# Nanobody design against a Carnobacteriaceae PilZ domain-containing protein

Target sequence: MLNRRRLFRVRIKGFEQATMINYANKKSTYNIILINISGNGLSFMSRKKFPISKYNKYTFRFELEGEKFELEGYIVRNSFKEEDRYIKYGVKLITLSTKKESELIRRINKYQSRHYRNNILEDQKY

Starting nanobody, numbered sequentially rather than by an antibody scheme: EVQLLESGGGEVQPGGSLRLSCAASGFTFSDAILSWYRQAPGKQREWVSTILPSGRAAYAESVKGRFTISRDNAKNTLYLQMSSLRAEDTAVYYCAKFNLPPGPVTSPGARILYWGQGTLVTVKP

Here is the predicted structure of the unmutated complex.
């Protein structure tokens, strides 16, 4: 079963860039920085203020461990870190197909394995 | 225009130390997220370290404990202090700045990072 693995959230050490796309109206594409990701969510940093709304859906485009992803989600929380001069956003991913979710979890586990020696549970405190 | 100019590379014995510098201009340095990358002969460019405006830093596991990233906002300069150098640290080291504007970007291929020209570090076997 993959339910513990779905909830496992890995922190992206390299501050991996990603793209957030709003297809509504005139397509808008934003550079963002991924902070962490799990099978059901992600967090990112941006300089721009985005609303918290389940009705504002975005596509998140990124590469993780050699696999490209385009996942839909909506913003559920934000916080401003004054020292870093960026806004941190929490995103709930919209239900993925079984295939896409399995591939995402597989790549999350590969990332953890490659970039963390002994602290596989560090991001659970987040 | 964004300019990033690396210096401080050279030859060094295993176990030795070097300090790399990156002089920056064309942007508000104190607001920038800045990184070091490196590219060994025949390999893809790899991430080494990133520093946030706050001074918070992250490191690739292969350099953690040996390399220290820092910034001097008064001098618009990014540093990489390298110690306990090993043969596998031989590479061209690149300074990089994230392109993270508040507004939308115009194309899928829009520049994500600005790069310097690089500085060569050679650790003798």
């Amino acid at each position: 079963m993959l339910n513990r693995r779905r909830l496992f959230r890995v922190r992206i050490k390299g501050f991996e860039q990603a793209t957030m796309i709003n297809y509504a109206n005139k397509k808008s594409t934003y550079n963002i920085i991924l902070i962490n990701i799990s099978g059901n969510g992600l967090s990112f940093m941006s300089r721009k203020k985005f609303p918290i709304s389940k009705y504002n859906k975005y596509t998140f485009r990124f590469e993780l461990e050699g696999e490209k992803f385009e996942l839909e989600g909506y913003i559920v929380r934000n916080s401003f870190k004054e020292e870093d001069r960026y806004i941190k956003y929490g995103v709930k991913l919209i239900t993925l197909s079984t295939k896409k979710e399995s591939e995402l979890i597989r790549r999350i586990n590969k990332y953890q394995s490659r970039h963390y020696r002994n602290n596989i549970l560090e991001d659970q405190k987040y | 225009e964004v300019q990033l100019l690396e210096s401080g590379g050279g030859e060094v014995q295993p176990g030795g130390s070097l300090r790399l510098s990156c002089a920056a201009s064309g942007f508000t340095f104190s607001d920038a997220i800045l990184s070091w990358y490196r590219q060994a002969p025949g390999k893809q460019r790899e991430w080494v370290s990133t520093i946030l405006p706050s001074g918070r830093a992250a490191y690739a596991e292969s350099v953690k404990g040996r390399f220290t990233i820092s910034r001097d906002n008064a001098k618009n300069t990014l540093y990489l202090q390298m110690s306990s150098l090993r043969a596998e640290d031989t590479a061209v080291y690149y300074c990089a700045k994230f392109n993270l504007p508040p507004g939308p970007v115009t194309s899928p291929g829009a520049r994500i990072l600005y790069w310097g020209q690089g500085t060569l570090v050679t650790v003798k076997p």

All structures and outcomes here are computed rather than measured, and real binding may differ.

## CDR3, CDR2 and CDR1 across the target's strands and loops

Introduced into the starting nanobody, R56K/N99L/L100W/V105N gives a predicted affinity that is severely compromised. Before the edits, binder R56 in CDR2 forms a salt bridge with target D84. In CDR3, N99 and V105 make backbone hydrogen bonds to target N31 and T29 respectively, and L100 rests against target N31, I32, I33 and Y86. The mutant cannot be placed reliably on the target, so its contacts are unknown. Tryptophan may be too bulky for the leucine's site, but no single edit can be blamed.

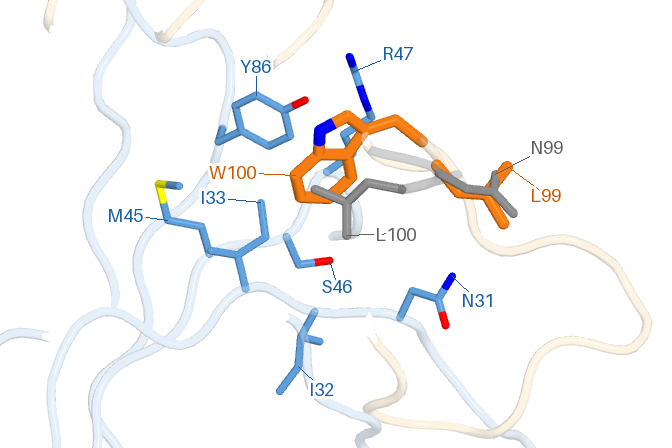
L100W and N99L, laid onto the earlier pose near target N31, I32, I33 and Y86, with old side chains gray, new ones orange and target residues blue. Only one of the repeated predictions is pictured each time, with dashes for its possible hydrogen bonds; the description keeps to bonds found in a majority of the models.

Y59D is likely neutral for binding relative to the current lead, still the starting design. Tyrosine and aspartate at this CDR2 position both only graze target K13, so the added negative charge finds no steady partner. Binder F98 picks up a contact with target Q17 without evident benefit, and the edit is dropped.

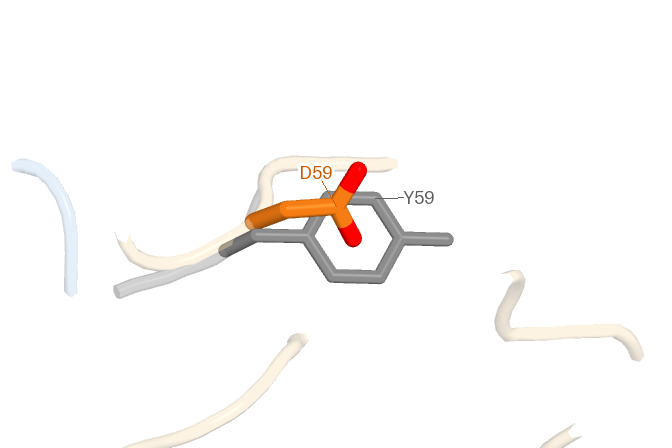
Y59D, with no target residue near enough to be drawn.

The D31N/N99L/P101M/V105A mutant is predicted to associate far less readily than the current lead. In the lead, D31 of CDR1 forms a salt bridge with target R85 and backbone hydrogen bonds to target R47 and Y86. Binder N99 and V105 hold the target's T29 to N31 strand, which binder P101 only brushes. Asparagine cannot keep the salt bridge, and N99L recurs from the first mutant, but with no dependable pose and several edits, the cause stays open.

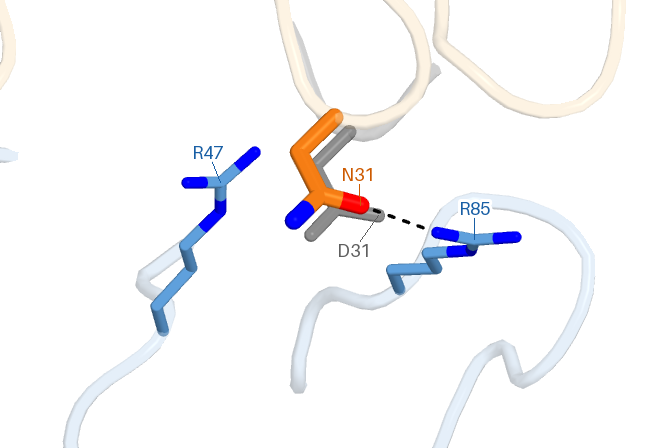
D31N beside target R47 and R85.

For R56Q, the predicted call is no real change in binding. The salt bridge from binder R56 to target D84 disappears, and glutamine makes no lasting contact in its place. The ion pair therefore seems dispensable, perhaps because water competes well for these charges. The current lead stays.

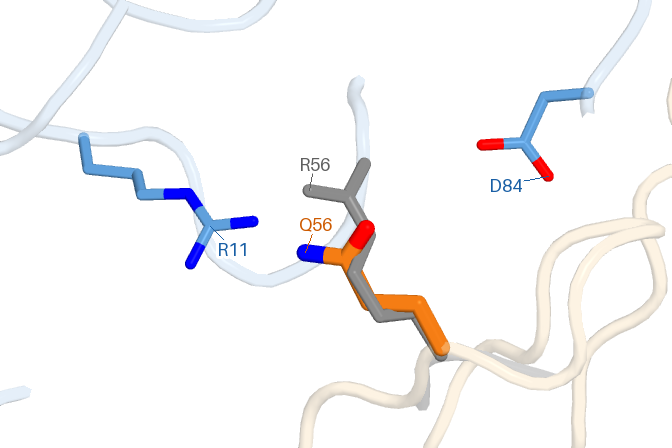
R56Q with target R11 and D84.

## The CDR3 prolines near target Y30 and K48

Placing P104D in the binder sharply lowers its modelled affinity. Binder P104 lies against the ring of target Y30, next to the backbone pairing of binder V105 with target T29. The aspartate mutant has no trustworthy pose. Proline both restricts the backbone and offers a nonpolar face to aromatic rings, so a more flexible, charged residue plausibly costs loop shape, packing or both.

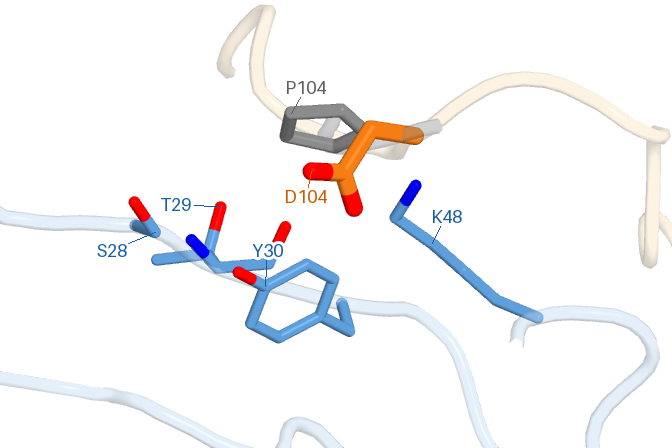
P104D among target S28, T29, Y30 and K48.

P102A is expected to neither help nor harm binding compared with the current lead. Binder P102 only skims target Y30, R47 and K48, and alanine stays in similarly light contact with the latter two. Binder F98 again reaches target Q17. Unlike the proline at 104, this one appears replaceable, though alanine is not adopted.

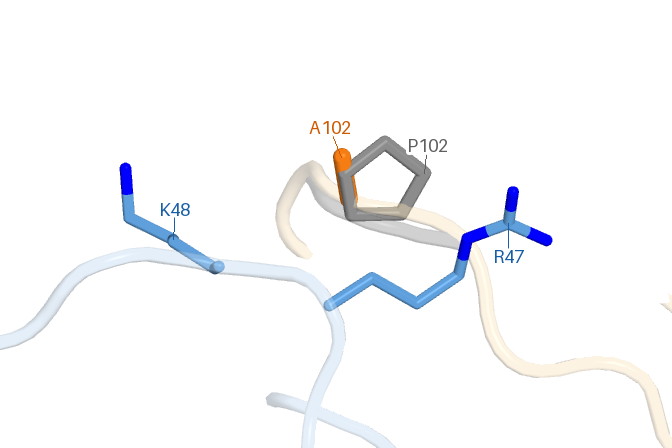
P102A near target R47 and K48.

## CDR2 and CDR3 around target F15, D84 and Y86

With I33V/T50K/S54K/P108E, the nanobody is computed to bind much less readily than the current lead. Originally, binder I33 in CDR1 contacts target Y86, and binder T50 contacts target F15. Binder S54 pairs its backbone with that of target E83 and hydrogen bonds to target D84, while binder P108 has no regular partner. No reliable complex emerges for the mutant. Putting a charged lysine against the phenylalanine could be costly, but that edit is never tested alone.

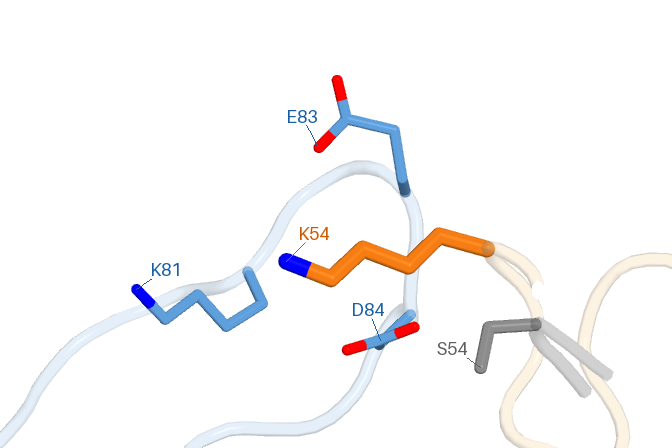
S54K near target K81, E83 and D84.

S54R by itself is predicted to do essentially nothing to binding. Arginine still lies against target E83, but gives up both of serine's hydrogen bonds and brings its charge close to target R85. Binder D31 also loses its backbone bond to target R47, and binder P53 its contact with target D84. The contacts do not explain why these losses are tolerated. Serine stays.

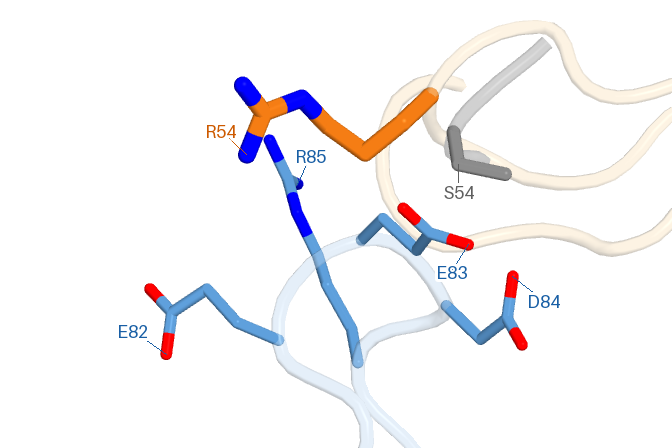
S54R alongside target E82, E83, D84 and R85.

Introduced together, R56S/A58N/L100I/P102E improve the predicted affinity, and this mutant becomes the current lead. In CDR2, S56 gives up the salt bridge to target D84, and N58 trades alanine's contact with target F15 for glancing ones with target R11 and K13. In CDR3, I100 keeps target Y86 but moves from the N31 to I33 strand toward target S46 and R47, while binder P101 settles onto target N31 and I32. Binder E102 now lies against target R47.

Elsewhere, binder I33 gains target F15, binder F98 leaves target I33, and the backbone bonds from binder S54 and N99 lapse. A glutamate beside the target's basic R47 and K48 is a plausible source of the gain, although no salt bridge is modelled there and the credit cannot be divided among the edits.

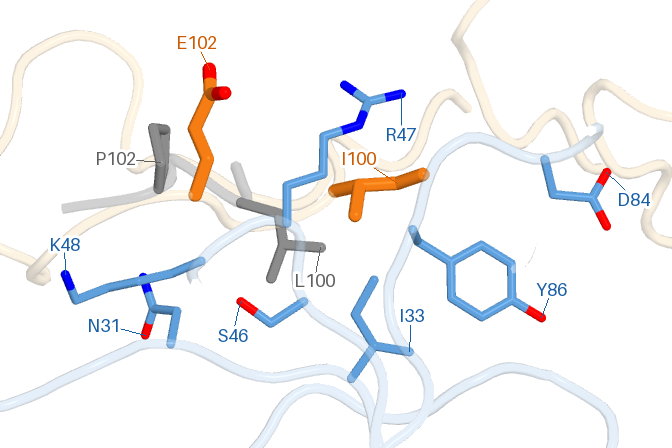
L100I and P102E with target N31, I33, S46, R47, K48 and Y86.

N58Y is likely neutral for binding relative to this new lead. Where asparagine only brushes target R11 and K13, tyrosine meets target F15, and the pose shifts. Framework residues Y37 and W47 of the binder also engage target F15, by a hydrogen bond to its backbone and by packing respectively. Binder I33 moves from target F15 to Y86, and binder I100 leaves target S46 and R47. These exchanges seem to cancel, and N58 is retained.

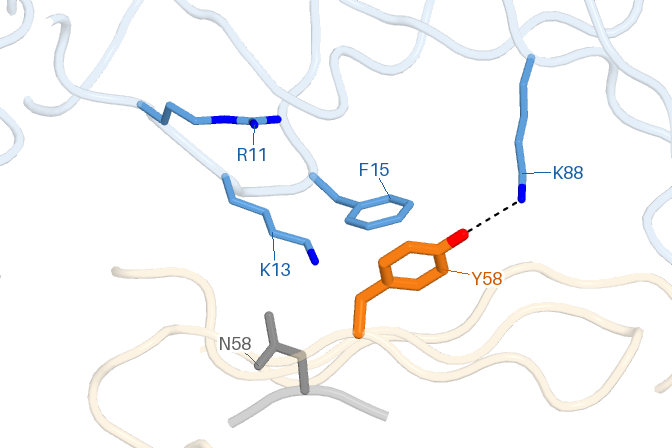
N58Y with target R11, K13, F15 and K88.

## CDR3 along target Q17, Y30 and N31

The I112F mutant is predicted to associate more readily than the current lead, and replaces it. Binder I112 contacts target Q17 and N31, and phenylalanine keeps both while extending to target I32. The pose shifts as well: binder S54 regains its backbone bond with target E83, and binder F98 returns to target I33. Binder I33 swaps target F15 for Y86, while binder I100 leaves target S46 and R47. The broad ring may cover the strands better, though the repositioning could also contribute.

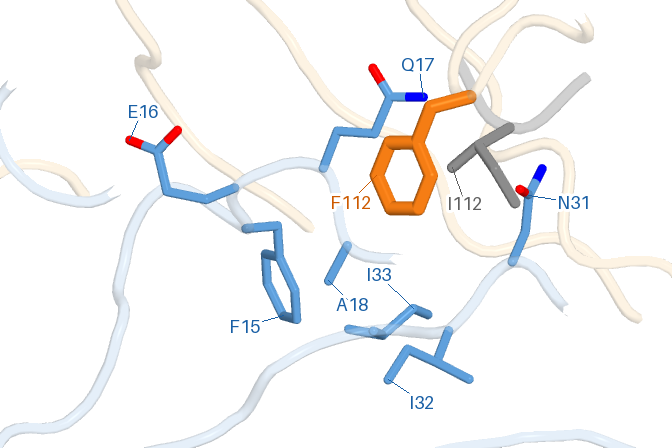
I112F and its target surroundings, including Q17, A18, N31, I32 and I33.

For G103S, the prediction is unchanged binding. Glycine and serine alike sit at the fringe of target Y30, and a new salt bridge between binder D31 and target R47 brings no clear advantage. The loop apparently has room for a small side chain here, but the edit is not carried forward.

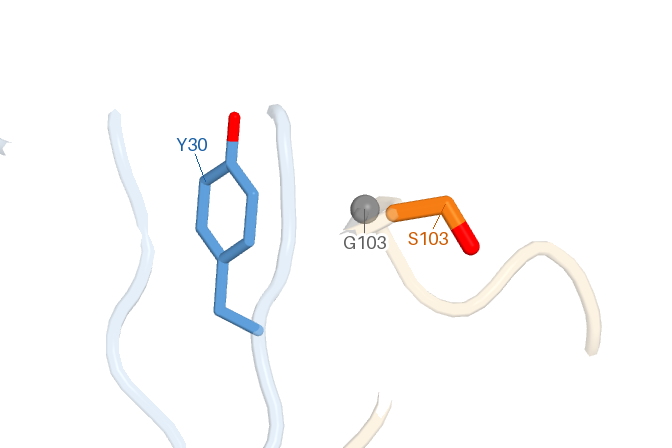
G103S next to target Y30.

Built into the binder, N99W leaves the computed affinity greatly weakened. In the current lead, binder N99 again makes its backbone hydrogen bond to target N31, whereas tryptophan holds no stable contact. Neighbouring binder I100 loses target N31 and I32, and framework E61 of the binder loses target R117. The large ring probably displaces this stretch of CDR3, which suggests that a side chain can matter even where the contact runs through the backbone.

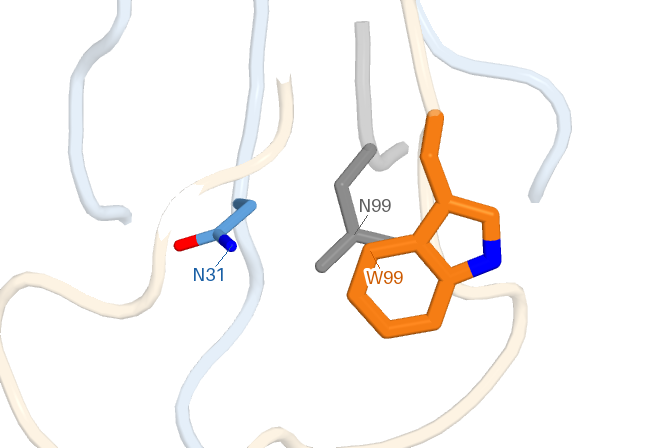
N99W beside target N31.

F98W is likely beneficial for binding relative to the current lead, and is carried forward. Binder F98 touches target F15 and I33. Tryptophan preserves those contacts and adds target E16 and Q17. Position 98 already presents an aromatic ring to the target's hydrophobic side chains, so a larger ring can plausibly extend that fit, whereas the same residue at 99 finds nothing to rest on.

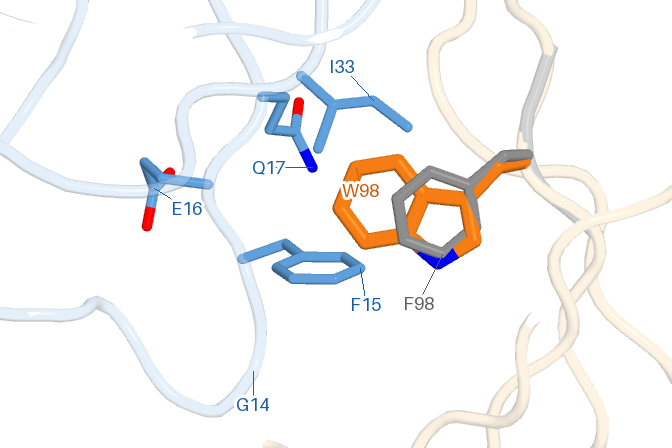
F98W with target G14, F15, E16, Q17 and I33.

## CDR2 and CDR3 from target K13 to Y86

The N58S/I100L/E102P/F112P mutant is expected to engage the target far less readily than the current lead. In that lead, binder N58 lies against target K13 and hydrogen bonds to its backbone, while serine only grazes target K13 and F15. Leucine at binder 100 reaches the same residues as isoleucine, but proline at 102 loosens glutamate's contacts with target R47 and K48.

At binder 112, proline keeps target Q17 and loses target A18 and N31, and adjacent binder R111 loses its backbone bond to target N31. Proline may distort this segment, though the losses at 58 and 102 could share the blame.

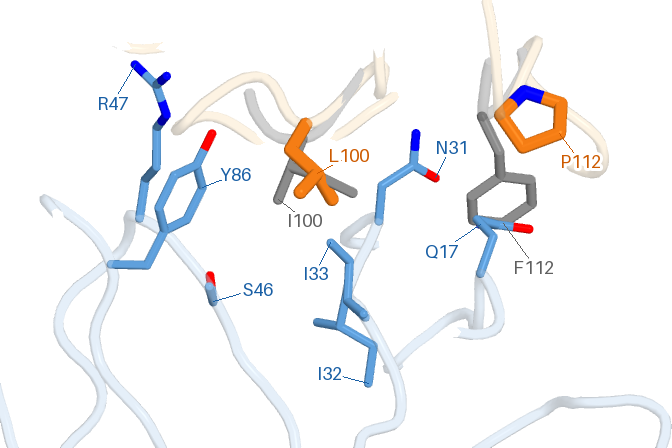
I100L and F112P with target Q17, N31, I32, I33 and Y86.

For P53W, the predicted call is reduced binding. Binder P53 sits against target D84 and R85, whereas tryptophan reaches to target M45 and Y86. Next door, binder S54 loses its packing and backbone bond with target E83 and its hydrogen bond to target D84. The new nonpolar contacts apparently do not repay the disturbance to CDR2, and proline stays.

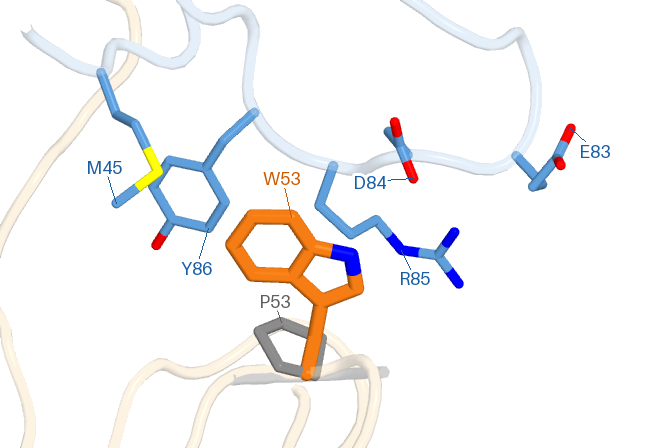
P53W among target M45, E83, D84, R85 and Y86.

## The interface as a whole

The best design carries R56S/A58N/F98W/L100I/P102E/I112F. It is predicted to bind far better than the starting nanobody, and its interface is modelled with confidence.

Its sequence: EVQLLESGGGEVQPGGSLRLSCAASGFTFSDAILSWYRQAPGKQREWVSTILPSGSANYAESVKGRFTISRDNAKNTLYLQMSSLRAEDTAVYYCAKWNIPEGPVTSPGARFLYWGQGTLVTVKP

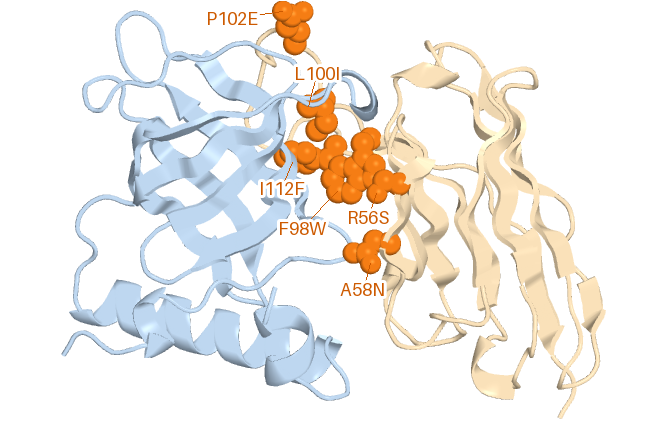
The whole final complex, with the target pale blue, the binder pale orange and side chains that differ from the start as orange spheres.

The predictions favor a binder whose CDR3 covers target F15 to A18 and N31 to I33 with large, mostly nonpolar side chains. Tryptophan at binder 98 and phenylalanine at 112 have the clearest support, since each helps as a single edit. A branched aliphatic residue at binder 100 spans the N31 to I33 strand and Y86 of the target. Asparagine at binder 99 and proline at 104 are worth keeping, along with the backbone bonds from binder V105 and R111.

Around this core, binder I33, T50 and L52 surround target F15, and binder W47 covers target K13 and G14. Binder D31 and E61 supply acidic partners for target R85 and K13, and a compact proline at binder 53 suits the surface at target D84. Glutamate at binder 102 and asparagine at 58 fit their basic surroundings, but their benefit is seen only within a combined edit. Binder 54, 56, 58, 59, 102 and 103 tolerate the single edits tried, and the salt bridge to target D84 appears optional.

The predictions argue against tryptophan at binder 53 or 99 and aspartate at 104. On the weaker evidence of combined edits, they also counsel caution with lysine at 50, leucine at 99, tryptophan at 100 and proline at 112. Added bulk is favored where it extends existing packing and leaves the nearby backbone hydrogen bonds in place.